The target was a bacterial stress-response A/B barrel domain-containing protein.

Target sequence: MVLFEFNEEATKDVIDNIFIELSGLQACCPGILHYAGGPYSSPEGMNGGYTHGFLMTFDSAESRDIYLPHPEHERVKALILPHIENVVAFDCEDHS

Starting nanobody sequence: QLQLVESGGGLVQAGGSLRLSCTASGSAYAMGWFRQGPGKEREFVAVIIWSSGITYYVDSVKGRFTISRDNAKNTLYLQMNSLKSEDTAVYYCAAFVDEYSGLRYWGKGTRVTVSS

Predicted structure:
């Protein structure tokens, strides 16, 4: 799970492109079961200042560990870096 | 405190080339170039991840500009080819502290003027 706070230099068009690129990672890396991402939309307002996020589910920790150093993942991180104020990554195992 | 010193700016004819340099006083996770044209907001140009060499460019400079680095000299470069009048700006070197925060250090900038 990843949450984003974008800086004042990030336009709507830039942010939209970031989520297009993130979604595209499903095609380059094996073992990705599910992707969902976009803006915060809950009326509760408990987002802690984070305005966007995505969830990516892997079939195993091994598939995730292949994804993390993958050149396409690194390219998308480089694309995102100039536009972020803050990011948190929370990688967990399925509790079931 | 990381110190960044840019050089290589100047006056150039449209279609010409220029190479910018930025020397850093220490290490950074990534370094990049931003620019600010007359009466405009500062905009992103290019970034390079220092350890991997992976790069990213704004669409308007793809195919014309090349970002690179020299690890031994702790120096960032921007090769600018096929320059256009819209490339006229003050170019700023930036150093990113890590991959998670927006914290970055800025150079003082170097002016590039493209004449028709």
């Amino acid at each position: 799970m990843v949450l984003f706070e974008f800086n004042e230099e990030a336009t709507k068009d830039v942010i939209d492109n970031i989520f297009i690129e993130l979604s595209g990672l499903q095609a380059c890396c094996p073992g990705i079961l599910h992707y969902a991402g976009g803006p915060y939309s809950s009326p509760e307002g408990m987002n802690g200042g984070y305005t966007h996020g995505f969830l990516m589910t892997f079939d195993s920790a091994e598939s995730r560990d292949i994804y993390l150093p993958h050149p396409e993942h690194e390219r998308v991180k480089a694309l995102i870096l100039p536009h972020i104020e803050n990011v948190v990554a929370f990688d967990c195992e399925d509790h079931s | 405190q990381l110190q960044l010193v840019e050089s290589g700016g100047g006056l150039v004819q449209a279609g010409g080339s220029l190479r910018l340099s930025c020397t850093a006083s220490g290490s950074a996770y990534a370094m990049g170039w931003f620019r600010q044209g007359p009466g405009k907001e500062r905009e992103f140009v290019a970034v390079i991840i220092w350890s991997s060499g992976i790069t990213y460019y704004v669409d308007s400079v793809k195919g014309r500009f090349t970002i690179s680095r020299d690890n031994a000299k702790n120096t960032l470069y921007l090769q600018m080819n096929s320059l256009k009048s819209e490339d006229t700006a003050v170019y700023y070197c930036a150093a990113f502290v890590d991959e998670y925060s927006g914290l970055r250090y800025w150079g003082k900038g170097t002016r590039v003027t493209v004449s028709s």

Every structure and binding effect described here was computed, and none was measured.

The first mutant carried I49N and G102A, numbered sequentially along the nanobody, and scored far below the parent sequence. I49 had rested on A78 in a target helix, while the backbone of G102 had hydrogen-bonded to that of E85 in a target strand. The mutant could not be placed reliably, and either the polar asparagine or the added methyl might have been responsible.

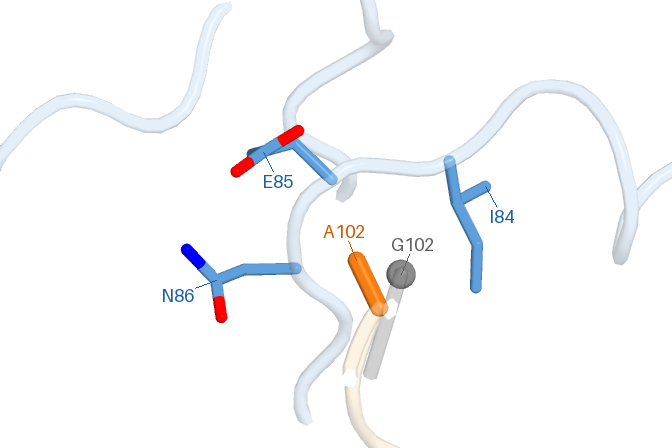
G102A beside target I84, E85 and N86, with the old side chain in gray, the new one in orange and target residues in blue. The close-ups each come from a single predicted structure, whose polar contacts are dashed; the text goes by what most predictions agree on, which may be fewer bonds.

Y29H with I54V was predicted to be neutral, and was not kept. Histidine only grazed target L81, where tyrosine had packed, and the shorter valine held on to target E74 but not R75. Apparently these contacts could be trimmed at little cost.

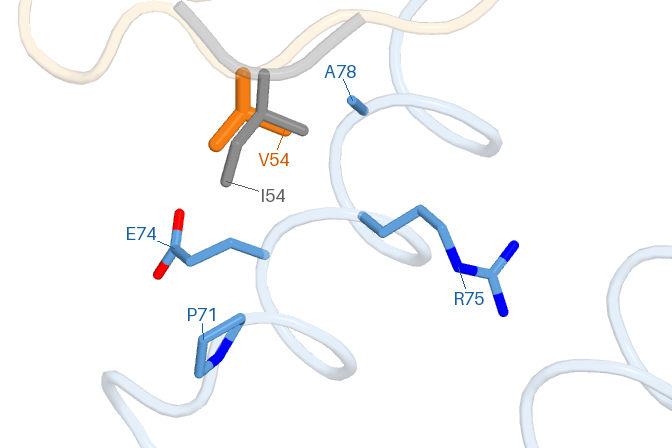
I54V near target P71, E74, R75 and A78.

With I54T and F96Y, predicted affinity rose, and this mutant became the parent sequence. The small, polar threonine only brushed the target helix, and Y96 kept target L81 but let go of P82. That proline also lost its packing with binder V47 and its backbone hydrogen bond from binder R104. These losses did not explain the gain, although threonine may have suited the charged surroundings.

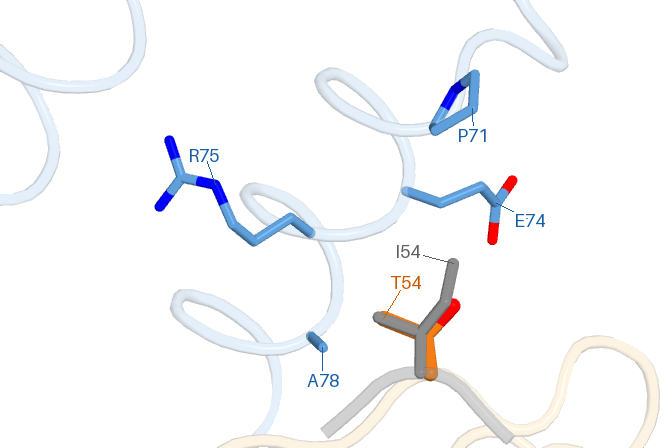
I54T facing target E74, R75 and A78.

Next came T54L and Y100I, which ranked lower. Leucine packed against target E74, and isoleucine preserved both the backbone hydrogen bond and the packing with target V87. Elsewhere, binder V47 regained target P82, while binder Y56 lost target A78. Keeping the same partners at position 100 was thus no guarantee, though the cost could have come from either mutation.

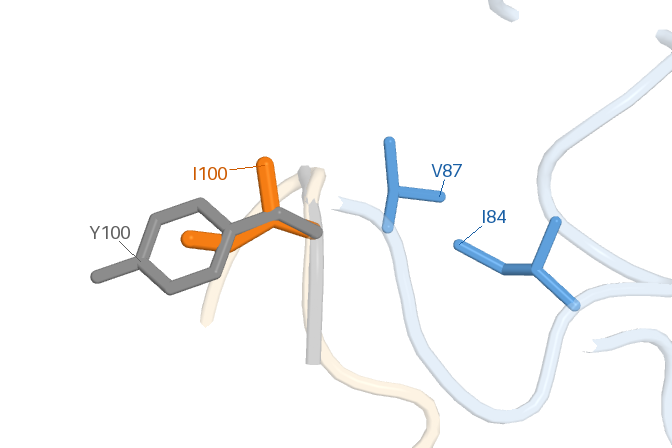
Y100I beside target I84 and V87.

The combination of E99K, Y100M, G102D and R104Q was computed to be strongly unfavorable. In the parent sequence, E99 had formed a salt bridge with target K77, and R104 another with target E9, while Y100 and G102 lay along the target strand. No dependable complex emerged. Putting lysine opposite lysine was a plausible problem, but the other three mutations were suspects too.

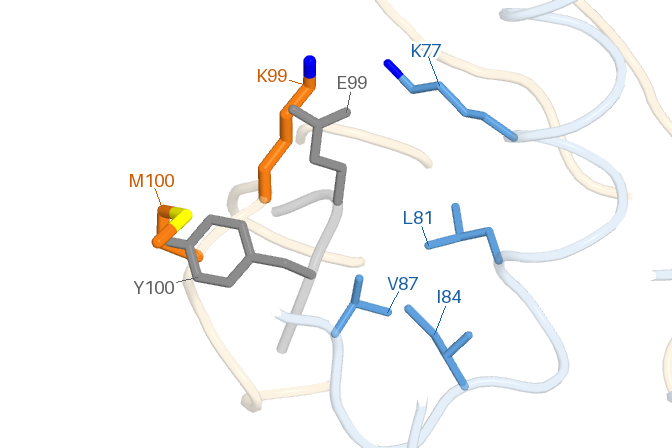
Y100M and E99K, overlaid on the parent's pose, with target K77, L81, I84 and V87.

Predicted affinity also fell sharply with I49R, S52L, D98W and Y100W. I49 had covered target A78 and Y100 had held target V87, whereas S52 and D98 had only skimmed the helix. The binding mode became uncertain, perhaps because a charge over a nonpolar patch and two bulky indoles were too much to accommodate.

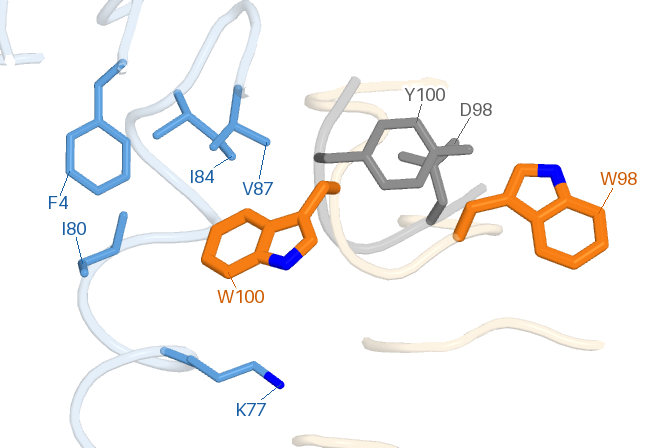
Y100W and D98W with target F4, K77, I80, I84 and V87.

The mutant bearing I49L, V97I, L103K and R104K scored above the parent sequence, and all four mutations were carried forward. Leucine, branching farther from the backbone than isoleucine, kept target A78 and also reached E74. Binder S52 now packed against that same glutamate and hydrogen-bonded to it. The other three new residues made no lasting target contact, so the salt bridge from position 104 to target E9 was gone. The contacts pointed toward I49L, although it was never tested alone.

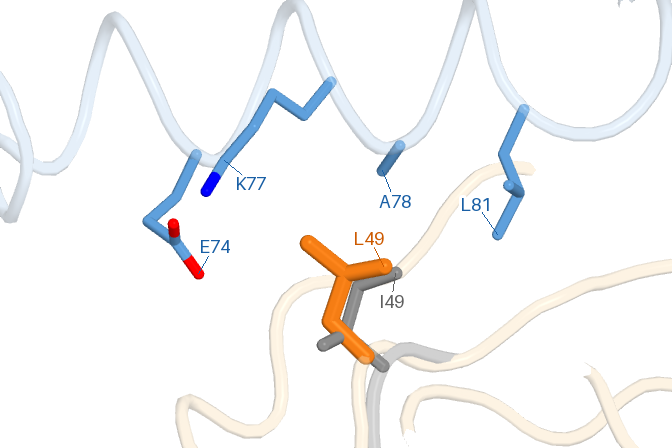
I49L against target E74, K77, A78 and L81.

E99W together with G102L was predicted to be highly deleterious. Both larger side chains found new partners: tryptophan spread over target K77, I80, L81, I84 and V87, and leucine over target I84 through V87. However, the salt bridge to target K77 vanished, as did the backbone hydrogen bonds from binder positions 100 and 102 to the strand, and binder Y29 came off target L81. Extra hydrophobic contact seemed a poor exchange for those interactions.

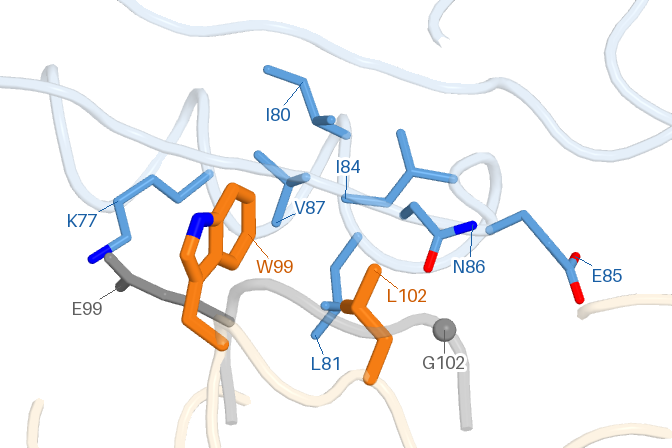
E99W and G102L among target K77, I80, L81 and I84 through V87.

Y56F and S101L ranked far lower as well. Y56 had lain on target A78 and L79, and S101 had lightly met target I84, E85 and N86. Without a trustworthy structure for the mutant, losing the tyrosine hydroxyl could not be told apart from adding bulk beside the strand.

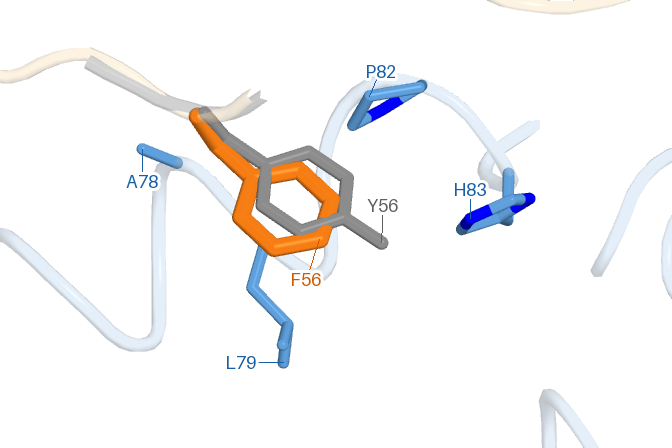
Y56F near target A78, L79, P82 and H83.

Pairing A30W with T54M sent predicted affinity steeply down. A30 had been just within reach of target L81, and T54 in this parent sequence sat against target E74 and R75. Both replacements were larger, so crowding was possible, but the mutant's placement was too uncertain to show it.

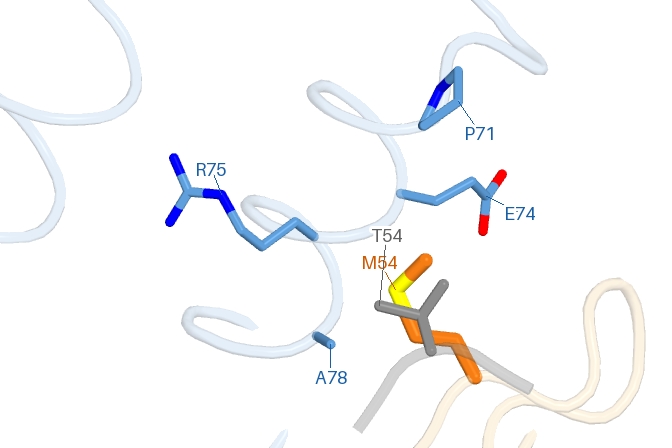
T54M beside target P71, E74, R75 and A78.

L49Y plus Y56M scored far below the parent sequence. The original residues had shared target A78, with L49 also on target E74 and Y56 on target L79. No convincing arrangement was found after the change. Since both replacements were still largely hydrophobic, shape may have mattered here as well as polarity.

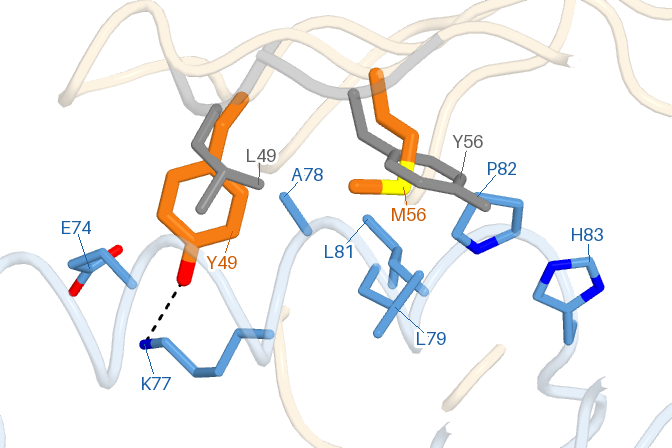
L49Y and Y56M along target E74, A78, L79 and P82.

V47T and S52G were computed to be very unfavorable. V47 had loosely bordered target A78, L81 and P82, and threonine brought a hydroxyl to that nonpolar neighborhood. Glycine removed the serine side chain from its place at target E74. Either could have contributed, and the complex was no longer well defined.

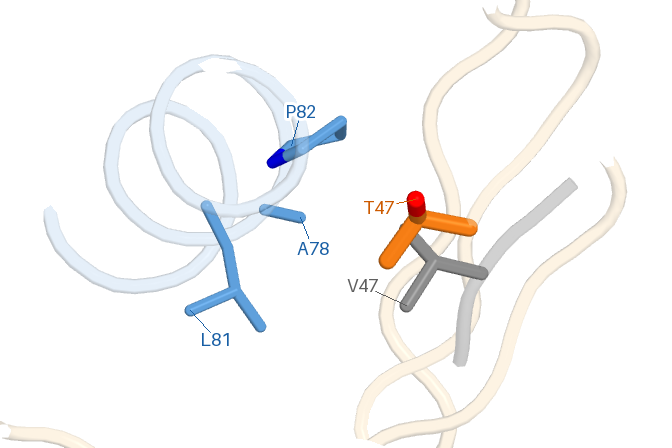
V47T opposite target A78, L81 and P82.

A mutant with V47G and G102S likewise ranked much lower, and had no reliable orientation on the target. It removed the valine next to the helix and added a side chain where glycine had bonded to the backbone of target E85. Glycine allows backbone angles that other residues resist, which this binder loop may have needed.

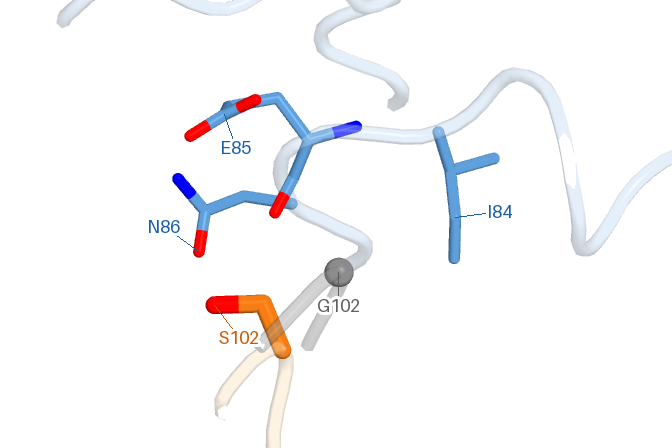
G102S, overlaid on the parent's pose, with target I84, E85 and N86.

Predicted affinity fell a long way with L49N and E99L. These put a polar amide where leucine had covered target E74 and A78, and a hydrocarbon where glutamate had paired with target K77. Both looked chemically mismatched, though no credible complex was available to confirm it.

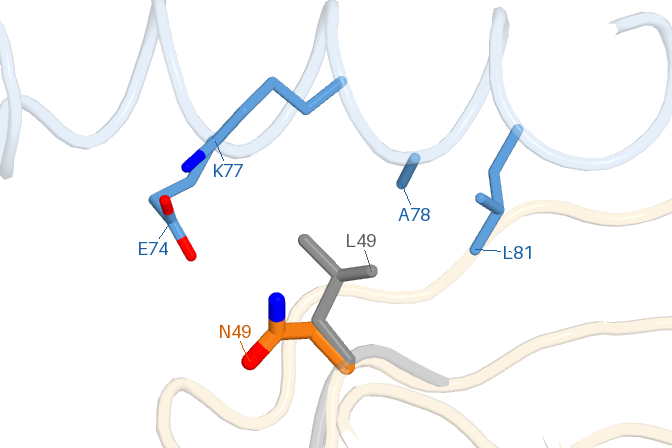
L49N, overlaid on the parent's pose, with target E74, K77, A78 and L81.

Together, V47I, S52R, Y96F and S101W were predicted to be strongly deleterious. I47 packed more fully on target A78, L81 and P82, and F96 stayed on L81. Binder F34 gained target P82, and binder K104 bonded to the backbone of target I84. Against that, R52 gave up target E74, binder T54 lost target R75, and W101 only grazed target V87, whose backbone bond to binder Y100 broke. Once more, added packing accompanied a lost strand bond.

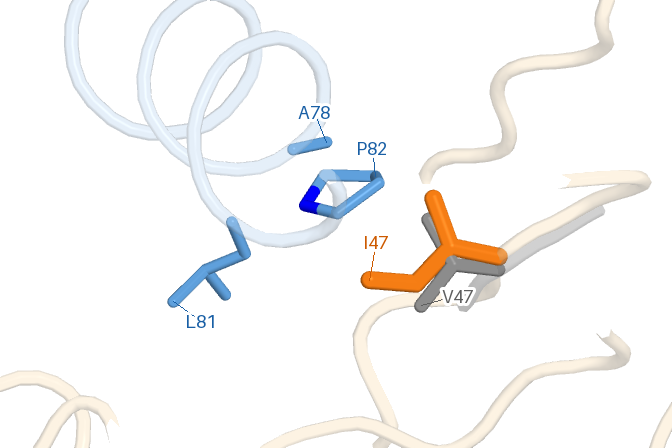
V47I beside target A78, L81 and P82.

E99D with G102P scored far below the parent sequence. Aspartate maintained the salt bridge to target K77. Proline, which has a constrained backbone and no amide hydrogen, packed on target I84, E85 and N86, but the backbone bonds from binder positions 100 and 102 both disappeared. Binder S52 also stopped packing on target E74. Suspicion therefore fell mainly on the proline.

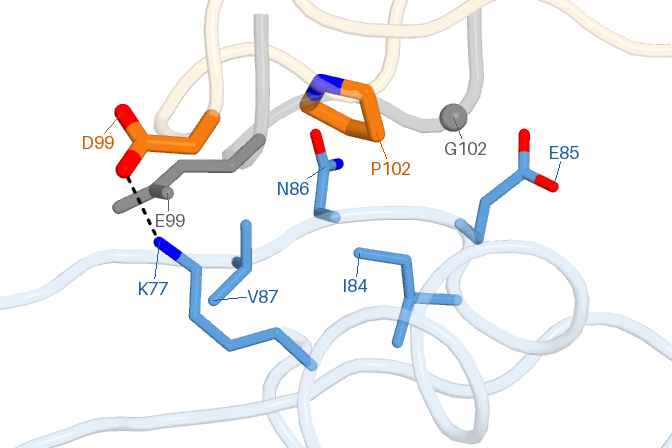
G102P and E99D with target K77 and I84 through V87.

L49K and E99W were computed to be highly unfavorable, leaving no well-determined complex. Lysine might have paired with target E74, but it also put a charge where leucine had covered target A78. Tryptophan again removed the acidic partner of target K77.

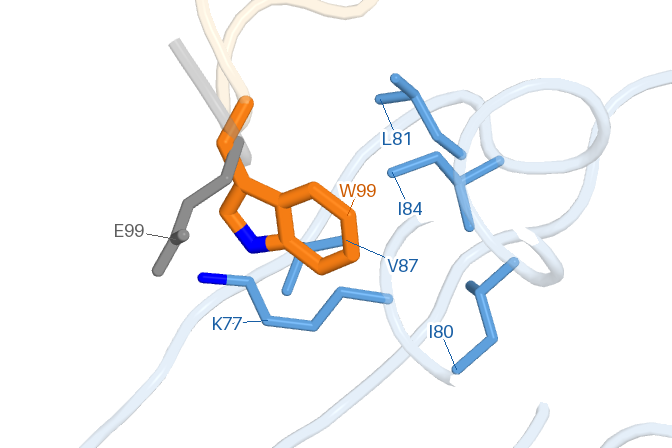
E99W near target K77, I80, L81, I84 and V87.

Y96F with E99D ranked higher and became the parent sequence. The restored phenylalanine reached target P82 as well as L81, and the shorter aspartate packed against target K77 while keeping the salt bridge. Binder S52 lost its packing on target E74 but retained the hydrogen bond. Each mutation had appeared in a much poorer mutant, suggesting that their companions had caused those losses. Their separate shares in this gain remained unknown.

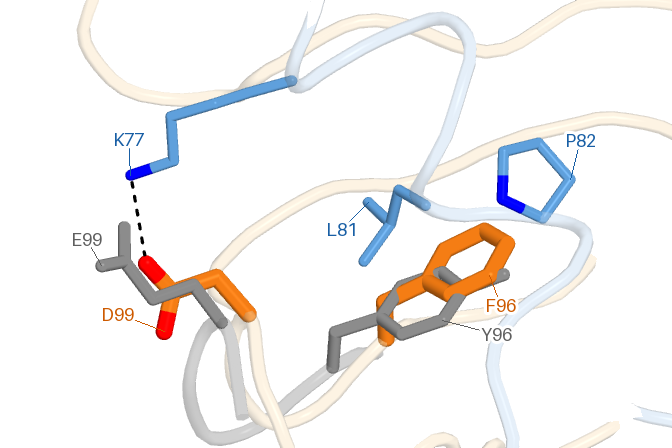
E99D and Y96F against target K77, L81 and P82.

That mutant was the best design overall, differing from the start by I49L, I54T, V97I, E99D, L103K and R104K. It ranked far above the starting nanobody, and its interface was predicted with moderate confidence.

Final sequence: QLQLVESGGGLVQAGGSLRLSCTASGSAYAMGWFRQGPGKEREFVAVILWSSGTTYYVDSVKGRFTISRDNAKNTLYLQMNSLKSEDTAVYYCAAFIDDYSGKKYWGKGTRVTVSS

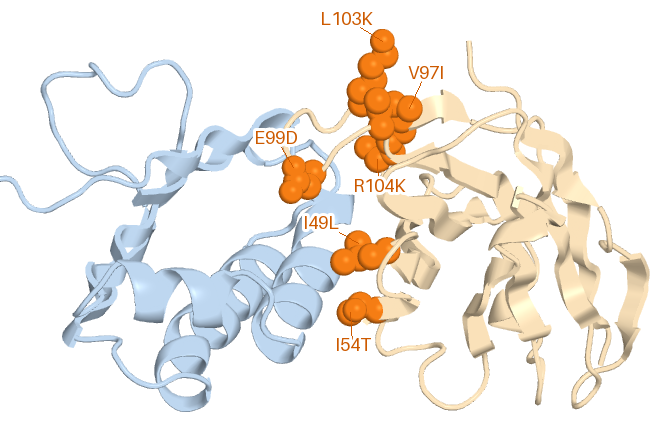
The final complex, with the target in pale blue, the binder in pale orange and side chains that differ from the start as orange spheres.

So what did this target want from a binder? Along its helix, the predictions favored well-fitted nonpolar and aromatic side chains: binder L49 and Y56 around target A78, and binder Y29, F44 and F96 over target L81 and P82. Near target E74 and R75, they favored the small, polar S52 and T54. Opposite target K77 they favored an acid at binder position 99, which was aspartate in the best design. At the strand, they favored keeping binder Y100 bonded to the backbone of target V87, with glycine at binder position 102.

The things to avoid were less certain, because mutations always came in groups. Still, every mutant that replaced G102, enlarged S101, removed the acid at 99, or put a polar or charged group at 49 ranked far lower. Where larger side chains added packing but the backbone bond to target V87 was lost, the predictions consistently preferred the design that kept the bond.